The target is a DUF2911 domain-containing protein from Chitinophagaceae.

Target sequence: MKKVLGLLAVTLTLGGALFAQEKKKPASPLDSVSATIKGGAAVSIVYSRPSVKGRTIGKDLEPMPGKVWRAGANGATTFEVSKDVKVEGKALPAGKYAFFTIHNGAEWTLIFNKVYKTWGAYDYEKNKAEDALQVTVKDKKAPSFTETLTYTIDAKGDVTLLWGDHAVNFKVKG

Starting binder sequence: NVFTPKQQEELPQAKEEVRLFFRQARAQGIPLTEAVIDEIYDDVAQAYMLNEEQAQELRRLVEAEQ

All structures and binding outcomes here are computed predictions, and none comes from a measurement.

## Round 1: position 21

The binder changes from F to I at position 21, in its first helix, where F21 rests against target N74 and W119. Compared with the starting design, the predicted binding outcome is a gain, and the change is kept. I21 touches the same residues, and binder E17 adds packing against target A27. A smaller side chain may let the helix settle closer.

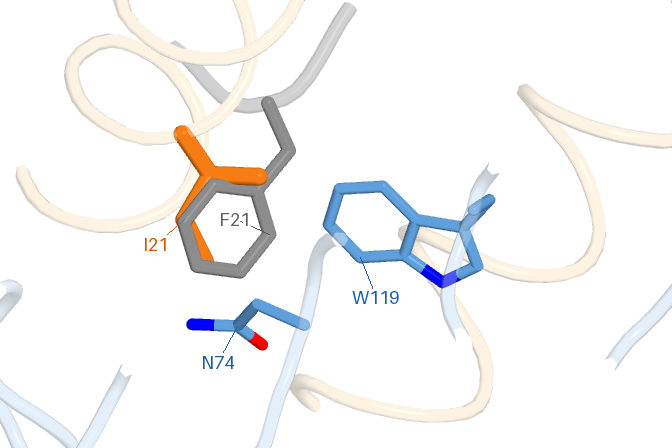
F to I at position 21, with the old side chain in gray, the new one in orange, and target N74 and W119 in blue. The close-ups each come from a single predicted structure, whose polar contacts are dashed; the text counts only contacts that most of the models share.

## Round 2: position 49

The change is M to R at position 49, a loop site lying against target K53 and R55. Relative to the best design so far, it weakens the predicted association and is dropped. R49 hydrogen-bonds to the K53 backbone, but its positive charge sits near R55, and repulsion probably outweighs the new bond. Binder A35 also loses contact with target Y122.

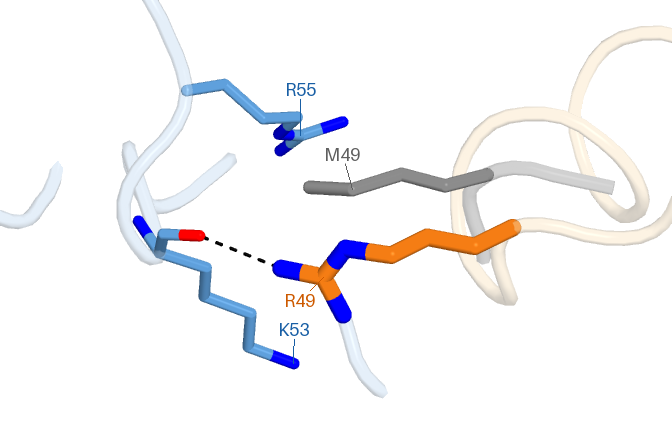
M to R at position 49, with target K53 and R55.

## Round 3: position 48

In the second helix, Y to F at position 48 alters a ring that contacts target A27. The variant is predicted to underperform the best design so far, so Y48 stays. F48 has no stable contact, suggesting that the hydroxyl helps seat the ring. Binder E16 gains contact with target K24, but binder Q13 loses its hydrogen bond to the target K25 backbone, and binder M49 leaves target K53.

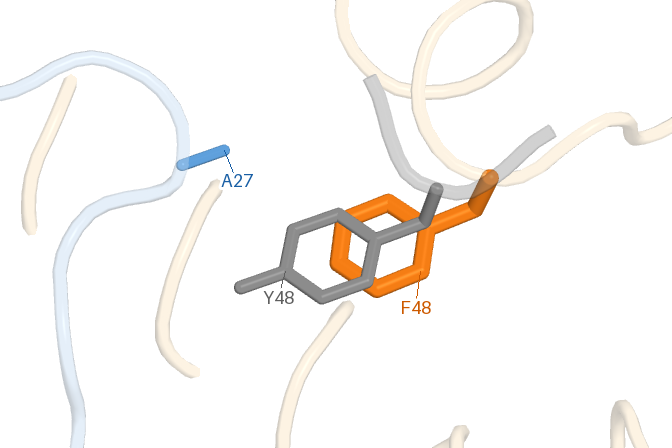
Y to F at position 48, with target A27.

## Round 4: position 30

The change is I to E at position 30, in the loop between the first two helices, where I30 nestles against target K117, T118 and W119. Predicted binding is severely impaired relative to the best design so far, and I30 is retained. The variant cannot be placed reliably on the target, so its contacts are unknown. The cost of burying a charge beside tryptophan is a plausible cause.

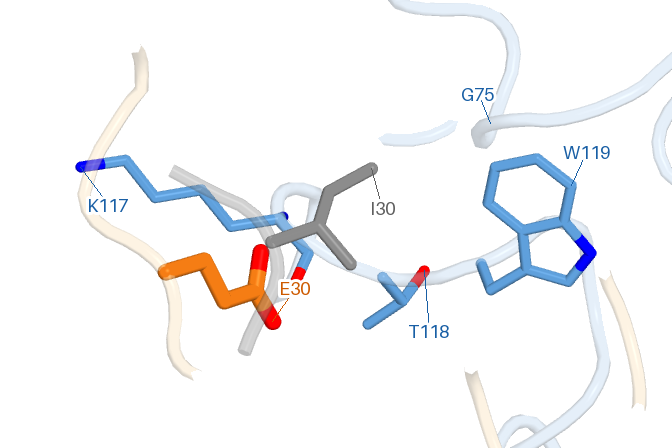
I to E at position 30, overlaid on the earlier design's pose, with target G75, K117, T118 and W119.

## Round 5: position 17

In the first helix, E to D at position 17 shortens a residue that touches target P26 and A27 and hydrogen-bonds to the A27 backbone. The variant is predicted to perform better than the best design so far and replaces it. D17 keeps that bond and the P26 contact, although binder Q13 loses its bond to the target K25 backbone. The shorter acid may give up less freedom on binding.

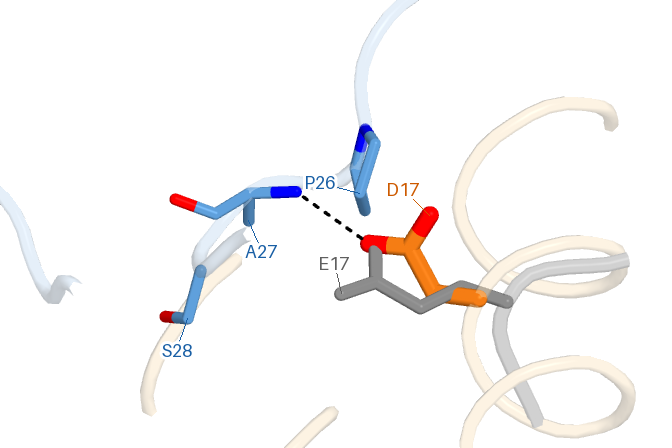
E to D at position 17, with target P26, A27 and S28.

## Round 6: positions 13 and 40

This round pairs Q to E at position 13 with I to L at position 40. Q13, in the first helix, touches target K24, and I40, in the second, touches target W119. Against the best design so far, the predicted outcome is a wash, and neither change is kept. Both new residues retain those partners, consistent with their similar sizes.

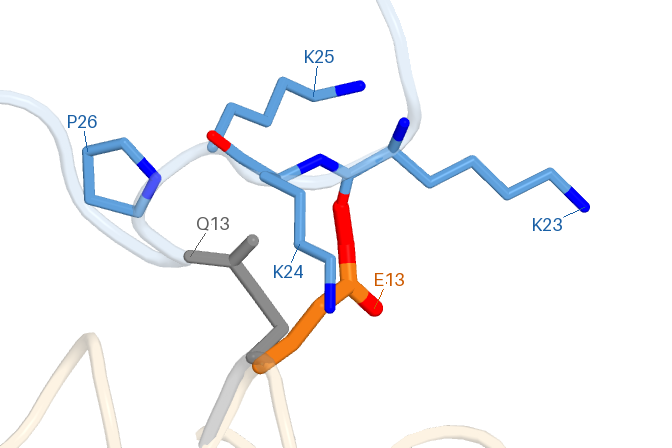
Q to E at position 13, with target K23, K24, K25 and P26.

## Round 7: position 46

The change is Q to F at position 46, in the second helix, where the binder backbone hydrogen-bonds to target R55. The modelled association is weaker than for the best design so far, and Q46 remains. F46 lies against target K53 and R55, but the hydrogen bond is gone. The bulky ring may displace the arginine from its bonding position.

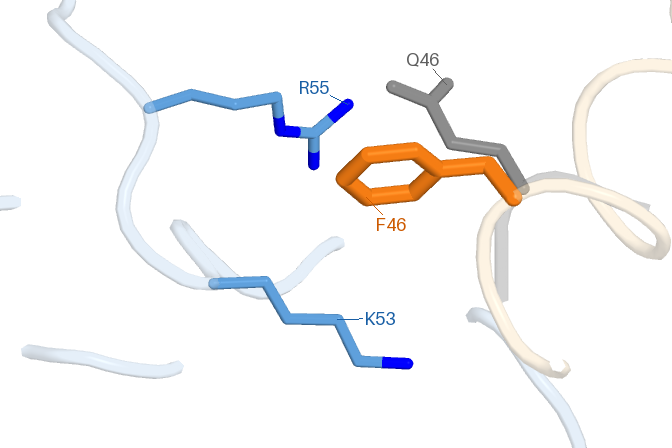
Q to F at position 46, with the old binder overlaid on the new pose beside target K53 and R55.

## Round 8: positions 21 and 35

I to G at position 21 accompanies A to K at position 35. I21 contacts target N74 and W119, while A35, in the second helix, has no consistent partner. The pair is predicted to outperform the best design so far, and both changes carry forward.

K35 forms a salt bridge with target D123, and G21 only grazes W119. Binder Q24 and A25 settle against W119, with Q24 leaving target L30, while binder E39 leaves W119 and sits near the like-charged D123. The salt bridge or the repacking could explain the gain, as neither change is tested alone.

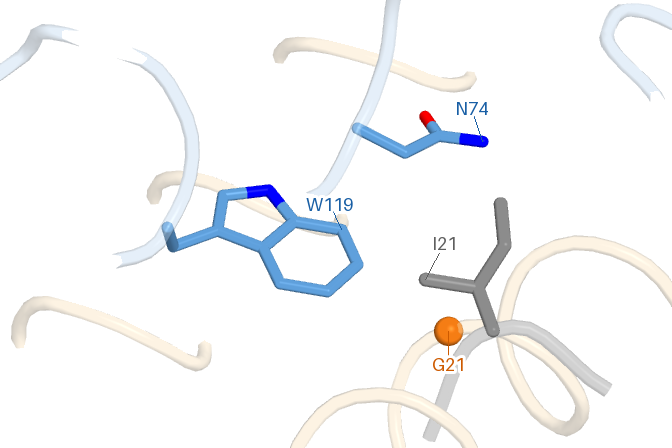
I to G at position 21, with target N74 and W119.

## Round 9: positions 30 and 49

Two loop sites change: I to Y at position 30 and M to D at position 49. I30 touches target K117, T118 and W119, and M49 touches target K53 and R55. Computed binding falls far below that of the best design so far, and both changes are discarded. Y30 keeps its partners, D49 holds none steadily, and binder Q13 loses contact with target K25. Lost methionine packing may contribute, but the larger ring could also carry a cost.

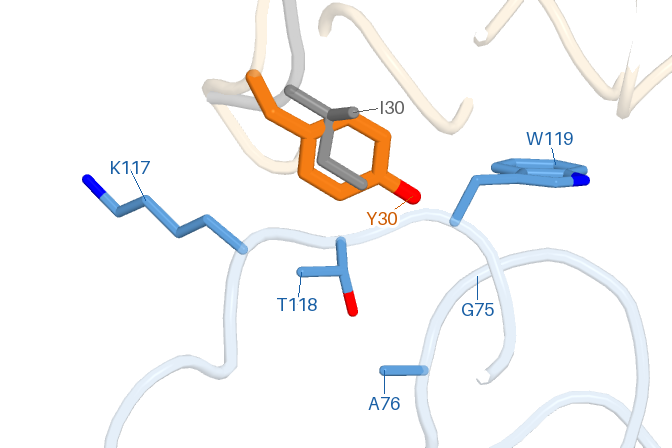
I to Y at position 30, with target G75, A76, K117, T118 and W119.

## Round 10: position 17

D to M at position 17 replaces the acid that touches target P26 and bonds to the target A27 backbone. The variant is predicted to perform far worse than the best design so far, so D17 stays. M17 finds no lasting contact, and the binder shifts. Binder E39 regains target W119, but binder Q13, V36 and Q46 lose their respective interactions with target K25, W119 and R55. The acid's hydrogen bond probably anchors the wider interface.

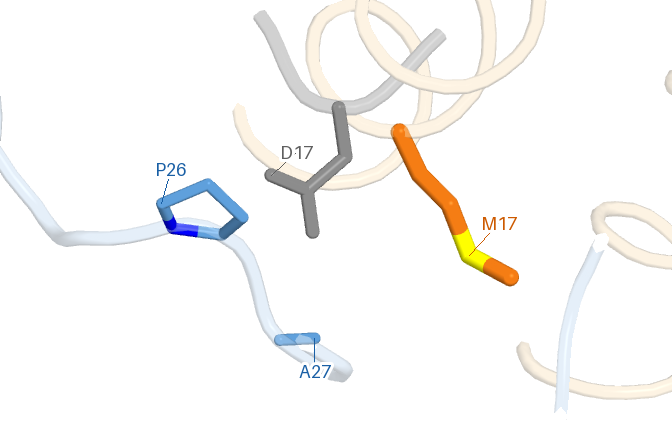
D to M at position 17, with target P26 and A27.

## Round 11: position 47

The change is A to L at position 47, a second-helix site in marginal contact with target A27, K53 and R55. Compared with the best design so far, the predicted outcome is a loss, and A47 is retained. L47 only brushes A27 and R55. Binder Q24 gains hydrogen bonds to target S48 and N74, but binder Q13 and D17 lose packing against target K25 and P26, and binder Q46 loses its bond to R55. The added bulk may nudge the binder out of position.

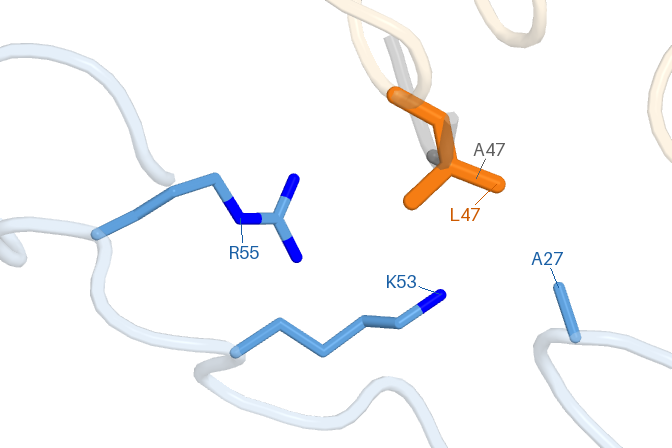
A to L at position 47, with target A27, K53 and R55.

## Round 12: positions 17 and 24

The first helix receives D to M at position 17 and Q to R at position 24. D17 engages target P26 and A27, and Q24 rests on target W119. Relative to the best design so far, the pair greatly weakens the predicted association and is dropped. No dependable bound arrangement emerges. M17 alone does large damage in round 10, so the effect of R24 remains unclear.

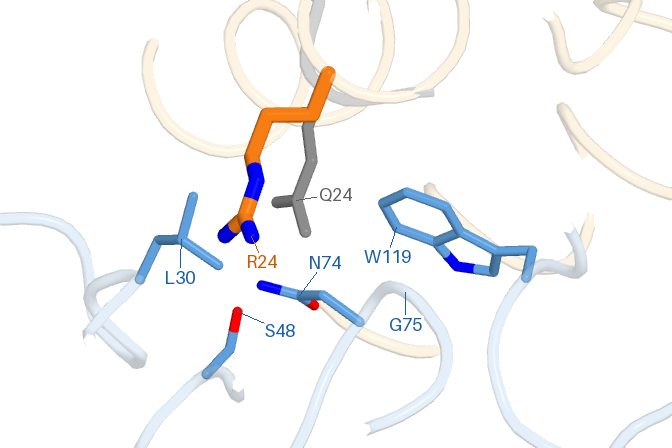
Q to R at position 24, overlaid on the earlier design's pose, with target L30, S48, N74, G75 and W119.

## Round 13: positions 16 and 42

The changes are E to D at position 16 and D to E at position 42. E16, in the first helix, has no stable target contact, and D42, in the second, only skims target Y122. The variant is predicted to roughly match the best design so far and is not adopted. Both new acids remain peripheral, which likely explains the indifference to their length.

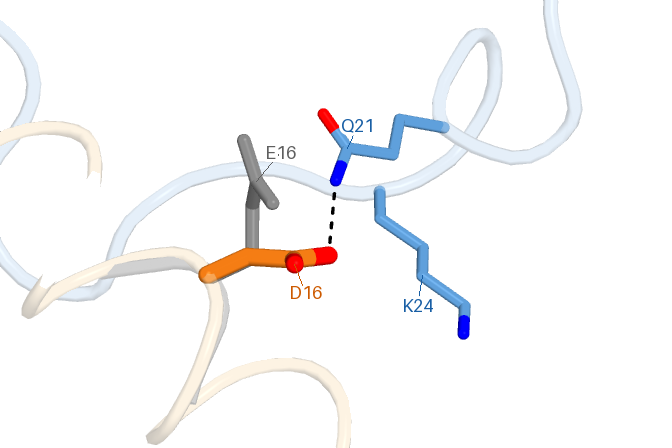
E to D at position 16, with target Q21 and K24.

## Round 14: position 24

Q to F at position 24 replaces a side chain lying against target W119. Predicted binding is essentially unchanged from the best design so far, which keeps Q24. F24 touches both target L30 and W119, while binder A25 loses its W119 contact. The two effects may cancel.

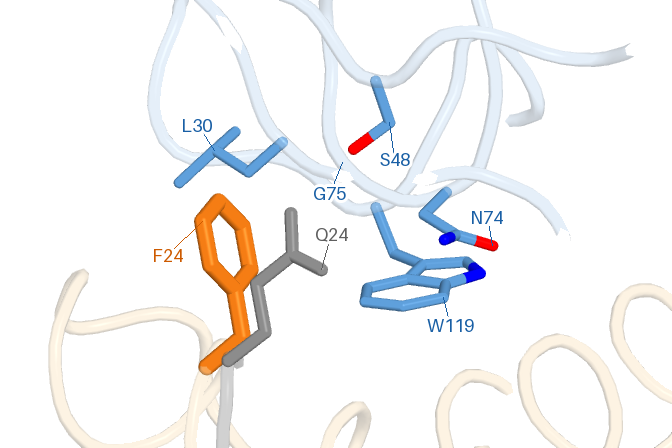
Q to F at position 24, with target L30, S48, N74, G75 and W119.

## Round 15: position 46

The change is Q to M at position 46, whose backbone bonds to target R55. The variant is predicted to perform on par with the best design so far and is not carried forward. M46 preserves the bond that F46 loses, suggesting that a flexible, unbranched side chain suffices here.

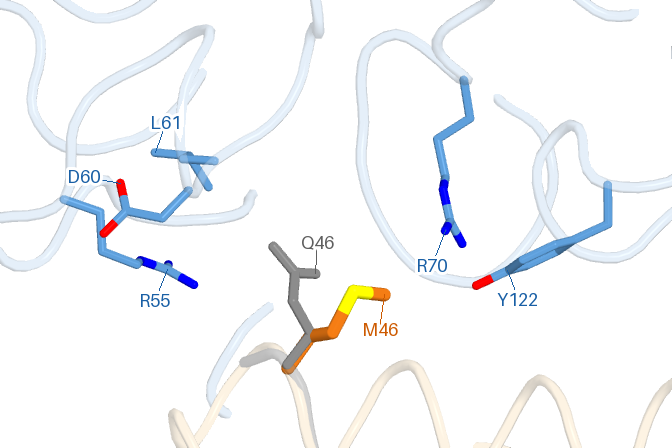
Q to M at position 46, with target R55, D60, L61, R70 and Y122.

## Round 16: position 25

In the first helix, A to V at position 25 enlarges a residue touching target W119. Against the best design so far, the computed outcome is about even, and A25 stays. V25 meets the same tryptophan, so the extra bulk appears to fit without adding a partner.

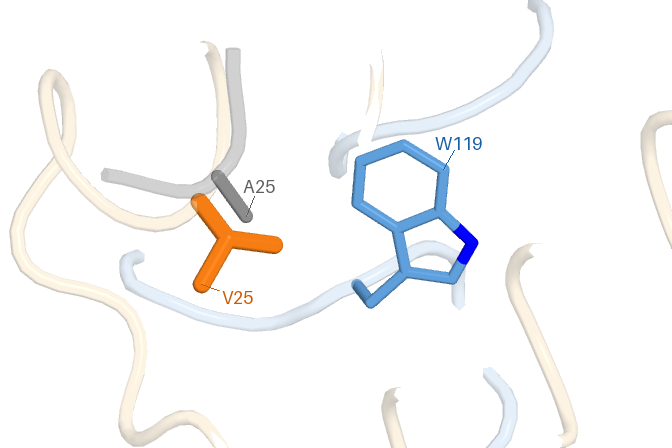
A to V at position 25, with target W119.

## Round 17: positions 16 and 30

E to D at position 16 is combined with I to T at position 30. E16 lacks a consistent partner, while I30 contacts target K117, T118 and W119. The pair leaves the predicted association about level with the best design so far, and neither change is kept. T30 touches T118 and hydrogen-bonds to the K117 backbone, and binder Q28 bonds to the T118 backbone. These bonds may offset the lost W119 packing.

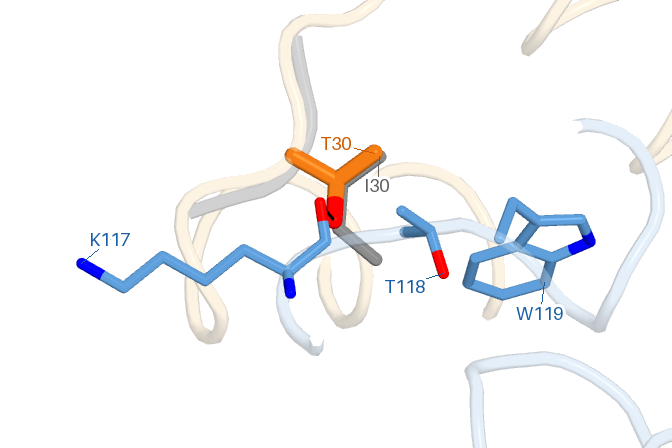
I to T at position 30, with target K117, T118 and W119.

## Final design and target preferences

The best design overall comes from round 8 and is predicted to bind far better than the start. Its net changes are E to D at position 17, F to G at position 21 and A to K at position 35, and its interface is modelled with confidence.

Final binder sequence: NVFTPKQQEELPQAKEDVRLGFRQARAQGIPLTEKVIDEIYDDVAQAYMLNEEQAQELRRLVEAEQ

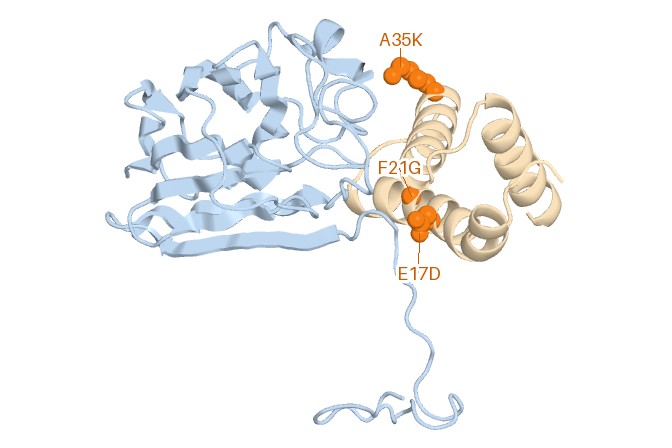
The final complex, with the target in pale blue, the binder in pale orange, and side chains that differ from the start as orange spheres.

The predictions favor a binder that surrounds target W119 with mostly nonpolar packing, supplied by binder Q24, A25, I30, V36 and I40. Position 21 appears to prefer something smaller than phenylalanine, although glycine is tested only alongside K35. F24 and V25 are tolerated, as are L40 and T30 in their paired variants.

Polar contacts flank this patch. Binder D43 forms a salt bridge with target R70 and hydrogen-bonds to target W119 and Y122, though it is never varied, and binder K35 pairs with target D123. Along target K25 to A27, the predictions favor a short acid at binder position 17 and tyrosine at 48, accompanied by binder Q13 and L20. Near target K53 and R55, they favor a flexible binder residue at 46 that preserves the backbone bond, a small one at 47 and methionine at 49.

The binder substitutions they disfavor most are methionine at 17, glutamate at 30, and tyrosine at 30 combined with aspartate at 49. Phenylalanine at 46 or 48, leucine at 47 and arginine at 49 also reduce predicted binding.